# A minibinder against a limonene-1,2-epoxide hydrolase domain

A lysine stood out among the mostly nonpolar side chains of this site, offering a binder both a hydrocarbon stem and a charged tip. It lay on a helix of the target, a limonene-1,2-epoxide hydrolase domain-containing protein from Pseudomonadota.

Target sequence: MTRAPFDIIREFLDAWSTGPEPLEKAIRDLFRADTEWINMGLSKTVGPDQALAMGAKFEAAMGYAKITVETLHIAANGNVVLTERMDRLIAADGREIGAFALAGIFELDHDGKLIRWRDYTDPSAVAAIRGH

Starting minibinder, 81 residues: SLFLVGRAYAERNPDFEEGLRKLGIVLAFLIYLQAEEVLERAGVDDKTVTDEQIKNAFRAVLERHIDENPLYREALEALDA

Here is the predicted structure of the unmutated complex.
């Protein structure tokens, strides 16, 4: 392993906030052809192409220009990295469209590539915050 | 694509779009994804799919979830308005 798993995942998450082209590169650099990305109870993708296609659907549905990722807590145990994050959907004019809290687990191989990424969120908490 | 067809339907029906938005980001996205799945399984063509077919897909998805959160019922009522 050339870099610590902690640093690999922190840099990956920071790339989300830099814009769509650096994000695509970060996904293609980290993902293997068989990487599983699981949003528990919502979706699963395999490999970088499906991940990028799912992101395009999400963007089309929500109308954001970018996602910013705020890493609240991060810890590693060997090749497993655990995170707590706040993801925010940002409009082209800079306005926050919405936000959701989540916890994520990243499993890396010995070459620092992503085997599996599982994200957990509480949709009910987000609805309660925004509901009328 | 059939995903974009469902999204465009919501854009044309603002009360329904607002009903989905009230679910929150994650659940609204789930509904869009599941409506696409229903249309795909029905074998419809995104170039000939009708508004009634799209509406029925959203209804089926919302009915699947109706007992989980009262906001699904509100969205279903907005769909049928």
């Amino acid at each position: 392993m050339t870099r610590a798993p902690f640093d690999i995942i922190r840099e990956f998450l920071d790339a989300w906030s830099t814009g769509p082209e650096p994000l695509e590169k970060a996904i293609r650099d980290l993902f293997r052809a068989d990487t599983e990305w699981i949003n528990m109870g919502l979706s699963k993708t395999v490999g970088p192409d499906q991940a990028l296609a799912m992101g395009a659907k999400f963007e089309a549905a929500m109308g954001y220009a970018k996602i910013t990722v705020e890493t609240l807590h991060i810890a590693a145990n060997g090749n497993v990295v655990l995170t707590e994050r706040m993801d925010r959907l940002i409009a082209a004019d800079g306005r926050e469209i919405g936000a959701f809290a989540l916890a994520g687990i990243f499993e890396l191989d010995h070459d620092g590539k992503l085997i599996r990424w599982r994200d957990y969120t509480d949709p009910s908490a987000v609805a309660a915050i925004r509901g009328h | 694509s059939l995903f974009l067809v469902g999204r465009a339907y919501a854009e044309r029906n603002p009360d329904f779009e607002e009903g989905l938005r009230k679910l929150g980001i994650v659940l609204a996205f789930l509904i869009y994804l599941q409506a696409e799945e229903v249309l795909e399984r029905a074998g419809v063509d995104d170039k000939t799919v009708t508004d009634e077919q799209i509406k029925n897909a959203f209804r089926a998805v919302l009915e699947r979830h109706i007992d989980e959160n009262p906001l699904y019922r509100e969205a279903l009522e907005a769909l049928d308005a």

All structures and binding outcomes described here came from computation, not experiment. Each step made changes to the binder and was compared with the parent sequence, meaning the best design up to that point.

At the start, the binder's third helix ran from a patch around target Phe100 and Pro123 to the helix bearing that lysine, Lys57. Binder Phe3 and Arg7, on the first helix, also met this target helix.

## The third helix and its neighbors

Step 1 changed isoleucine 25 to tyrosine and phenylalanine 29 to leucine, and predicted binding was far weaker. Ile25 had nestled among target Phe58, Met62, Leu89, Gly98 and Phe100, while Phe29 had covered target Met54, Lys57, Phe58 and Ala61. The variant could not be placed reliably. Tyrosine may have crowded the first patch, or leucine underfilled the second.

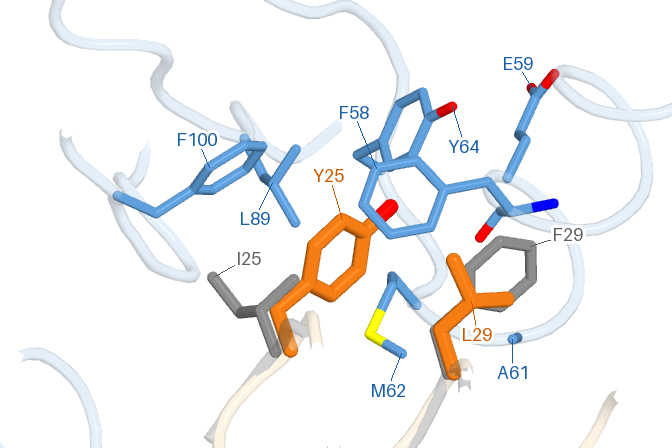
Isoleucine 25 to tyrosine and phenylalanine 29 to leucine, overlaid on the parent pose, with old side chains gray, new ones orange and target residues, including Phe58 and Phe100, blue. Throughout, dashed lines are the polar contacts of just the one model drawn; the text goes by what most predictions agree on, which may be fewer bonds.

In step 2, phenylalanine 3 to tyrosine with glutamate 36 to proline made predicted binding much weaker. Phe3 had rested against target Lys57 and Ala61, and Glu36 had formed a salt bridge with that lysine. Proline removed the charge and probably distorted the third helix, though the tyrosine could also have contributed.

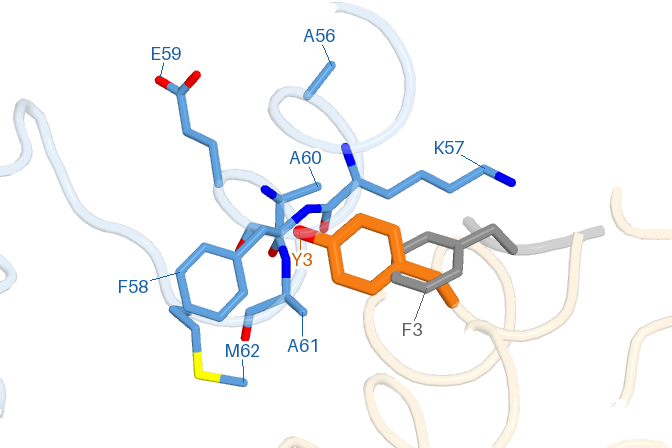
Phenylalanine 3 to tyrosine, overlaid on the parent pose, beside target Lys57 and Ala61.

Step 3 combined phenylalanine 29 to tyrosine, leucine 33 to valine and leucine 71 to alanine, giving far weaker predicted binding. Leu33 had touched target Met54, whereas Leu71, on the binder's fifth helix, had no lasting target contact. A hydroxyl at position 29 may have suited its nonpolar surroundings poorly, and valine had less reach than leucine.

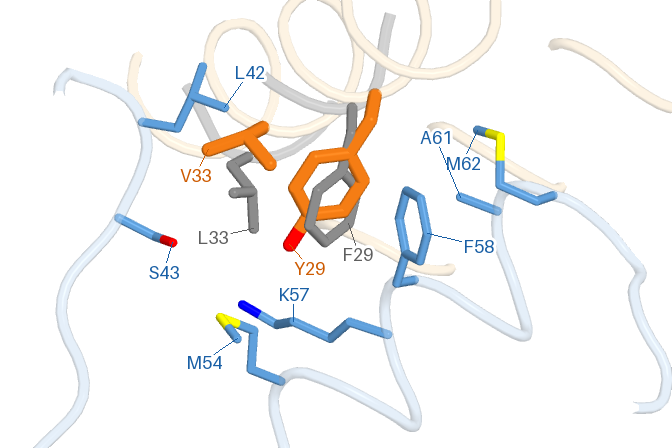
Phenylalanine 29 to tyrosine and leucine 33 to valine, near target Met54 and Phe58.

Changing lysine 22 to arginine, leucine 23 to valine and leucine 27 to methionine in step 4 weakened predicted binding. Of these, only Leu27 had steadily touched the target, at Pro123, and the others sat on the binder's second helix. No dependable complex emerged to show which change mattered.

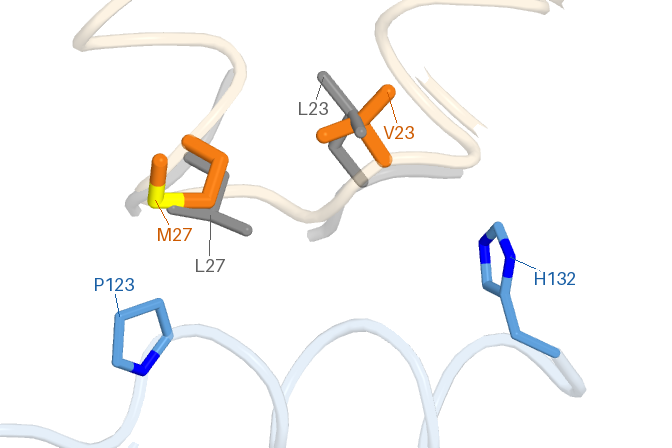
Leucine 27 to methionine and leucine 23 to valine, with target Pro123 and His132.

Step 5 changed only phenylalanine 29 to valine, and predicted binding became far weaker. This isolated the importance of position 29. A short, branched side chain presumably could not span the target helix from Met54 to Ala61 as the ring had.

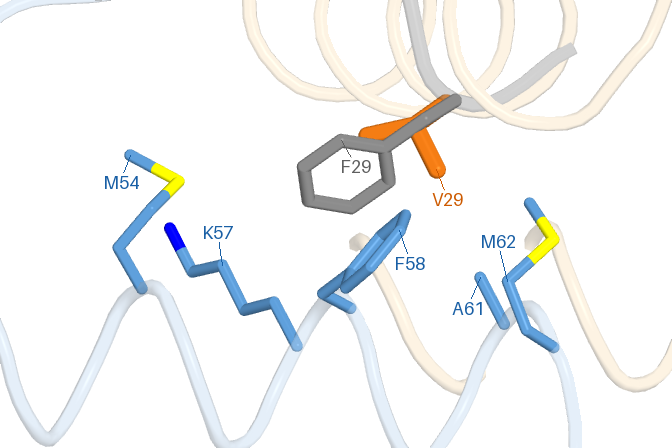
Phenylalanine 29 to valine, overlaid on the parent pose, facing target Met54, Phe58 and Ala61.

Step 6 took phenylalanine 3 to tyrosine, arginine 7 to tyrosine and phenylalanine 29 to aspartate, with much weaker predicted binding. Arg7 had hydrogen-bonded to the backbone of target Ala60 and Ala61, which tyrosine was unlikely to reproduce. Aspartate would also have brought a charge against target Phe58.

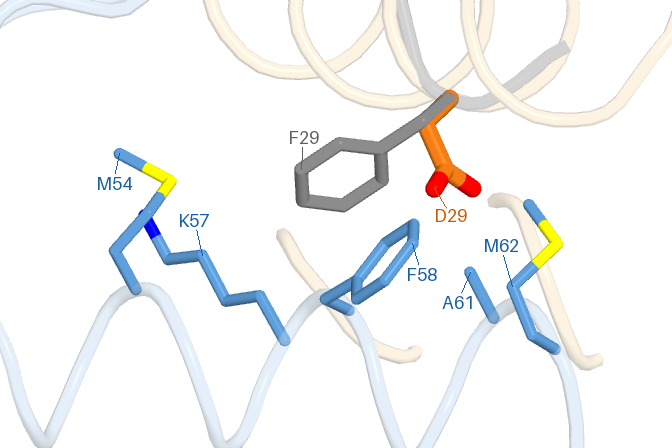
Phenylalanine 29 to aspartate, overlaid on the parent pose, near target Lys57 and Phe58.

In step 7, leucine 23 to tyrosine alone left predicted binding far weaker. Leu23 had made no steady contact with the target, so the contacts did not explain this. The larger ring may have disturbed the binder's own fold.

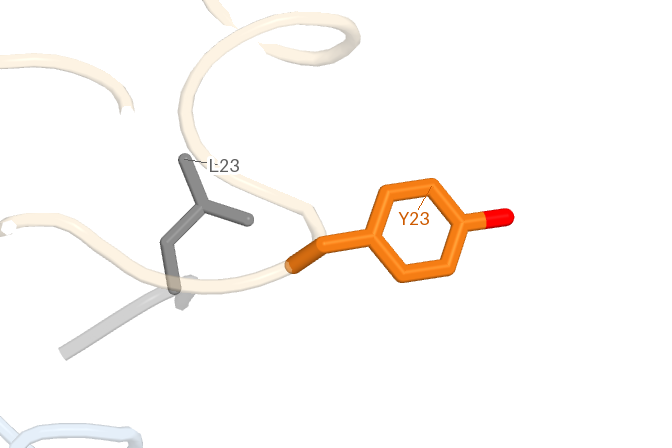
Leucine 23 to tyrosine, with no target residue close enough to draw.

Step 8 changed leucine 30 to glycine and leucine 33 to aspartate, and predicted binding was weaker. These leucines had leaned on target Leu42 and Met54, respectively. Neither replacement offered a comparable nonpolar surface, and both may have loosened the helix.

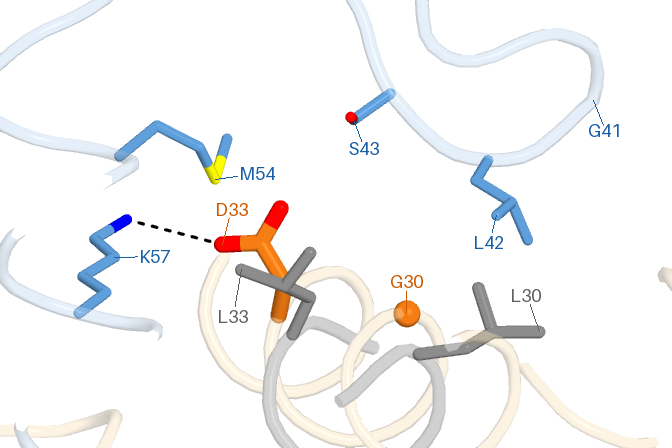
Leucine 30 to glycine and leucine 33 to aspartate, beside target Leu42 and Met54.

Alanine 28 to threonine with phenylalanine 29 to tyrosine, in step 9, gave far weaker predicted binding. Ala28 had only grazed target Met62. As in step 3, the added hydroxyl at position 29 was a plausible cause, but tyrosine was never tested there alone.

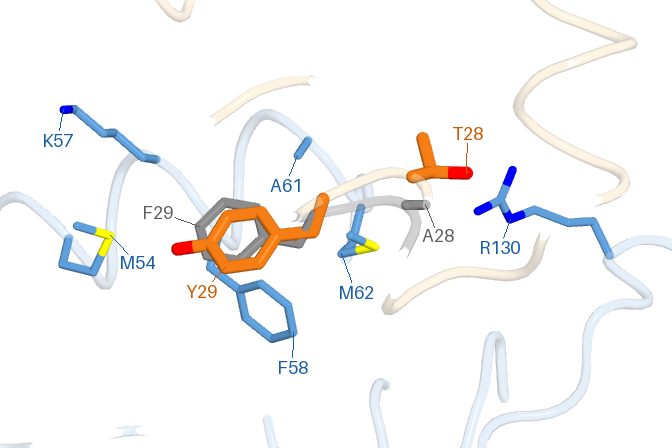
Phenylalanine 29 to tyrosine and alanine 28 to threonine, near target Phe58 and Met62.

Step 10 changed phenylalanine 3 to tyrosine, isoleucine 25 to serine and glutamate 36 to tyrosine, and predicted binding weakened sharply. Small, polar serine probably left the hollow by target Leu89 and Phe100 unfilled, while tyrosine at position 36 could not keep the salt bridge to target Lys57.

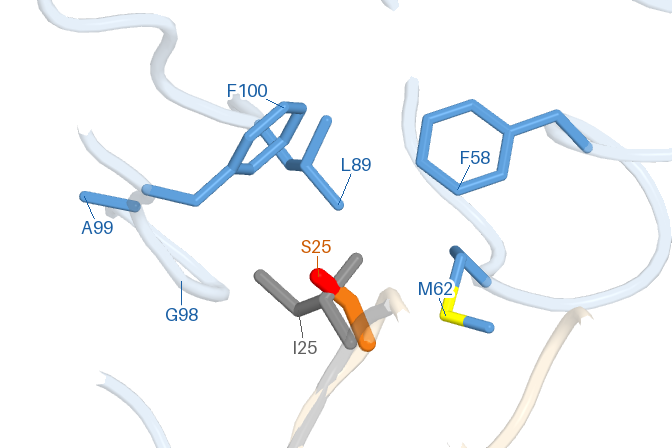
Isoleucine 25 to serine, overlaid on the parent pose, among target Phe58, Leu89 and Phe100.

## The target's Phe100 patch and adjoining helix

Step 11 changed lysine 22 to arginine and valine 26 to isoleucine, and predicted binding was stronger. Val26 had touched target Thr121 and Pro123, and the longer isoleucine kept those contacts while reaching target Phe100. Position 22 had no steady target contact before or after, so the added packing was the likelier explanation, though it was not isolated. Both changes entered the parent sequence.

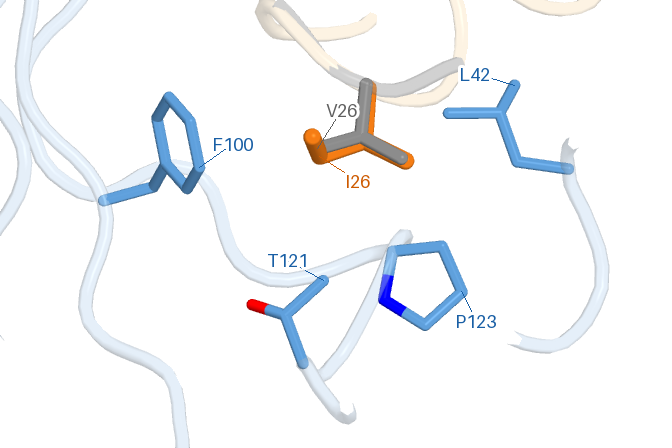
Valine 26 to isoleucine, with target Phe100, Thr121 and Pro123.

In step 12, phenylalanine 3 to asparagine and phenylalanine 29 to valine made predicted binding far weaker. Both rings had lain against target Lys57 and Ala61, and Phe29 in this parent also reached target Leu42. Judging by step 5, the valine alone could have accounted for the loss.

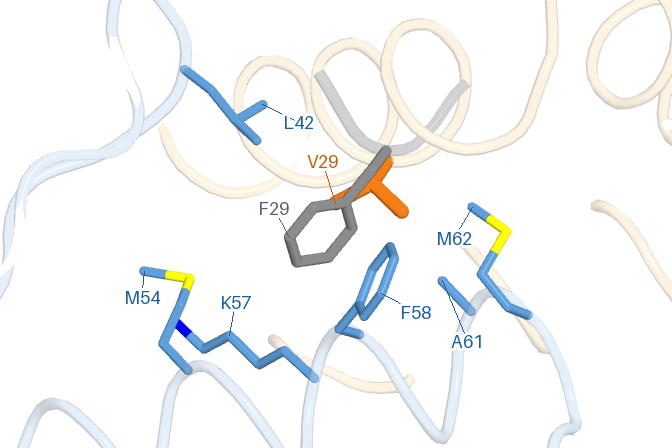
Phenylalanine 29 to valine, overlaid on the parent pose, near target Leu42, Lys57 and Phe58.

Step 13, arginine 7 to lysine with glutamate 36 to methionine, produced much weaker predicted binding. Arg7 had donated a hydrogen bond to the backbone of target Ala61, and Glu36 had paired with target Lys57. Methionine lacked the charge for that pairing, and lysine may have lacked arginine's reach and geometry.

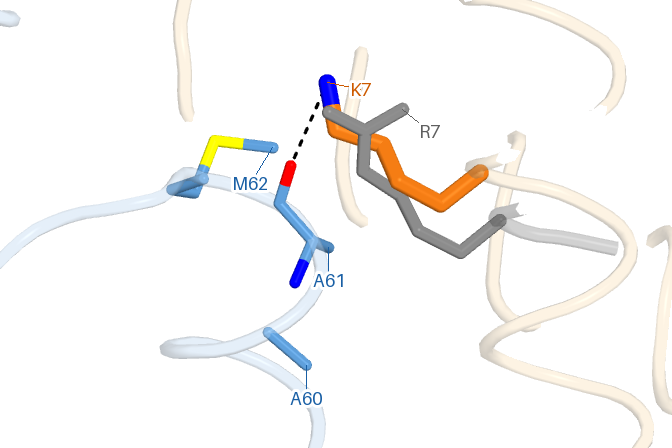
Arginine 7 to lysine, beside target Ala60 and Ala61.

Step 14 brought together leucine 23 to methionine, isoleucine 25 to glutamate and leucine 27 to phenylalanine, and predicted binding was far weaker. Leu27 had sat against target Pro123, which binder Leu23 only brushed. Burying a carboxylate in place of Ile25, by target Phe58 and Phe100, was probably costly, though no trustworthy pose was available to show it.

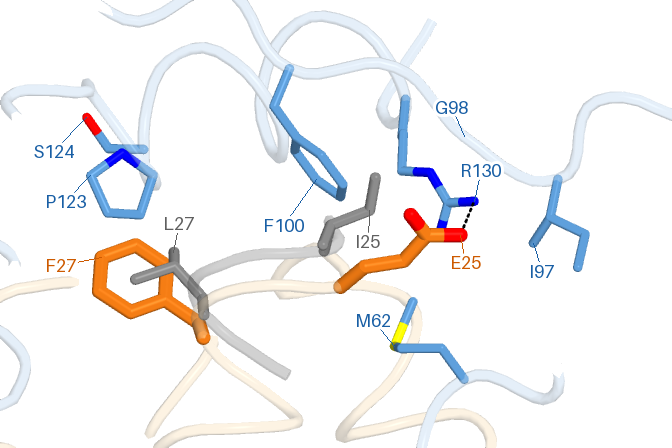
Isoleucine 25 to glutamate and leucine 27 to phenylalanine, with target Phe100 and Pro123.

## The helices behind the contact face

Changing aspartate 15 to alanine and glutamate 18 to arginine in step 15 gave weaker predicted binding. Neither second-helix position held a steady target contact in either design. The cause was unclear, although the shift toward positive charge may have played a part.

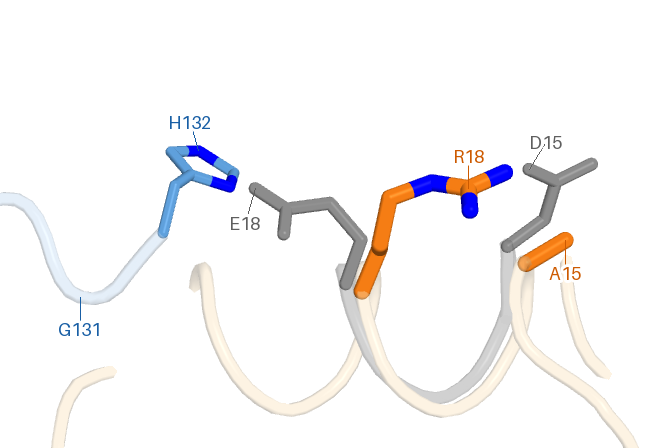
Aspartate 15 to alanine and glutamate 18 to arginine, with target Gly131 and His132.

Step 16 changed alanine 10 to valine, and predicted binding was far stronger. Neither side chain at this first-helix position steadily touched the target, but binder Phe29 gained a contact with target Met62. Valine may have improved packing within the binder and so settled the third helix against the site. The change was carried forward.

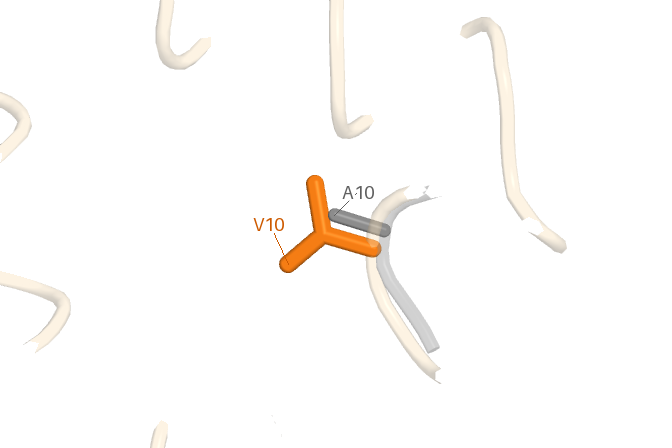
Alanine 10 to valine, with no target residue near enough to show.

## The third helix at the edges of the site

In step 17, isoleucine 25 to valine, leucine 27 to lysine and leucine 30 to arginine together made predicted binding stronger. Val25 kept target Phe58, Leu89, Gly98 and Phe100 but gave up Met62 and Ala99. Position 27 traded packing against target Pro123 for a salt bridge with target Asp122, and binder Ile26 also lost touch with that proline. Arg30 still met target Leu42, presumably through its hydrocarbon stem. The new charge pair may have outweighed the lost packing, but no change was tested separately. All three joined the parent sequence.

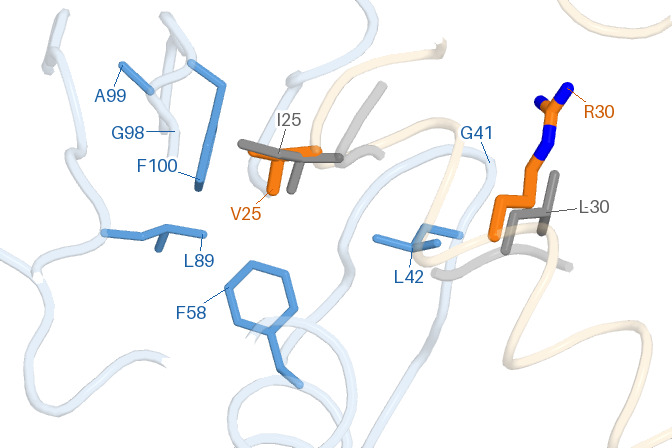
Isoleucine 25 to valine and leucine 30 to arginine, near target Leu42, Phe58 and Phe100.

Step 18, alanine 28 to glutamate, left predicted binding essentially unchanged. Glutamate lay more fully against target Met62 than alanine had, but a charged group may have gained little from a nonpolar neighbor. The change was not kept.

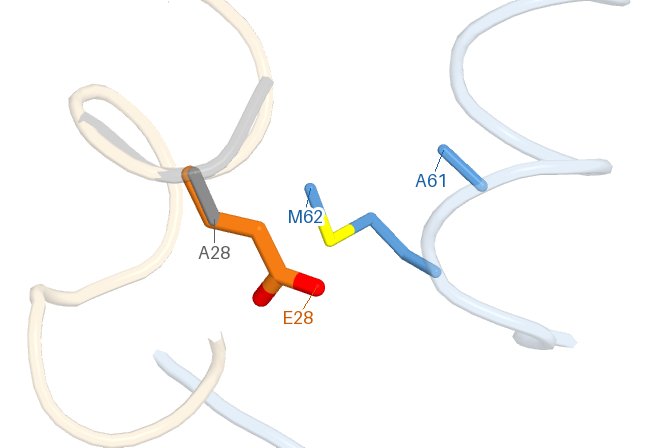
Alanine 28 to glutamate, beside target Ala61 and Met62.

## The whole interface

The best design came from step 17, with a confidently modelled interface and far stronger predicted binding than the start. It differed from the start by Val10, Arg22, Val25, Ile26, Lys27 and Arg30.

Final sequence: SLFLVGRAYVERNPDFEEGLRRLGVIKAFRIYLQAEEVLERAGVDDKTVTDEQIKNAFRAVLERHIDENPLYREALEALDA

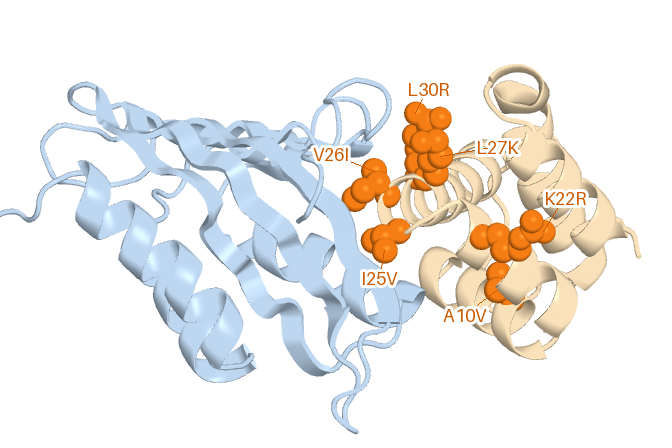
The final complex, with the target pale blue, the binder pale orange and side chains that differ from the start as orange spheres.

The predictions favored a nonpolar center on the binder's third helix: phenylalanine at 29 against the target helix, valine or isoleucine at 25 and isoleucine at 26 by target Phe100, and leucine at 33 by target Leu42 and Met54. Around it, the preferred design paired binder Glu36 with target Lys57 and binder Lys27 with target Asp122. It also kept binder Phe3 and Tyr32 against target Ala61, binder Arg7 bonded to the target backbone, and a long side chain at 30. Behind the contact face, valine was favored over alanine at 10.

The clearest choices to avoid were valine at 29 and tyrosine at 23, each disfavored on its own. In combination with other changes, the predictions also went against every other replacement tried for Phe29, polar or bulky residues at 25, glycine at 30, shorter side chains at 33, and loss of Arg7 or Glu36.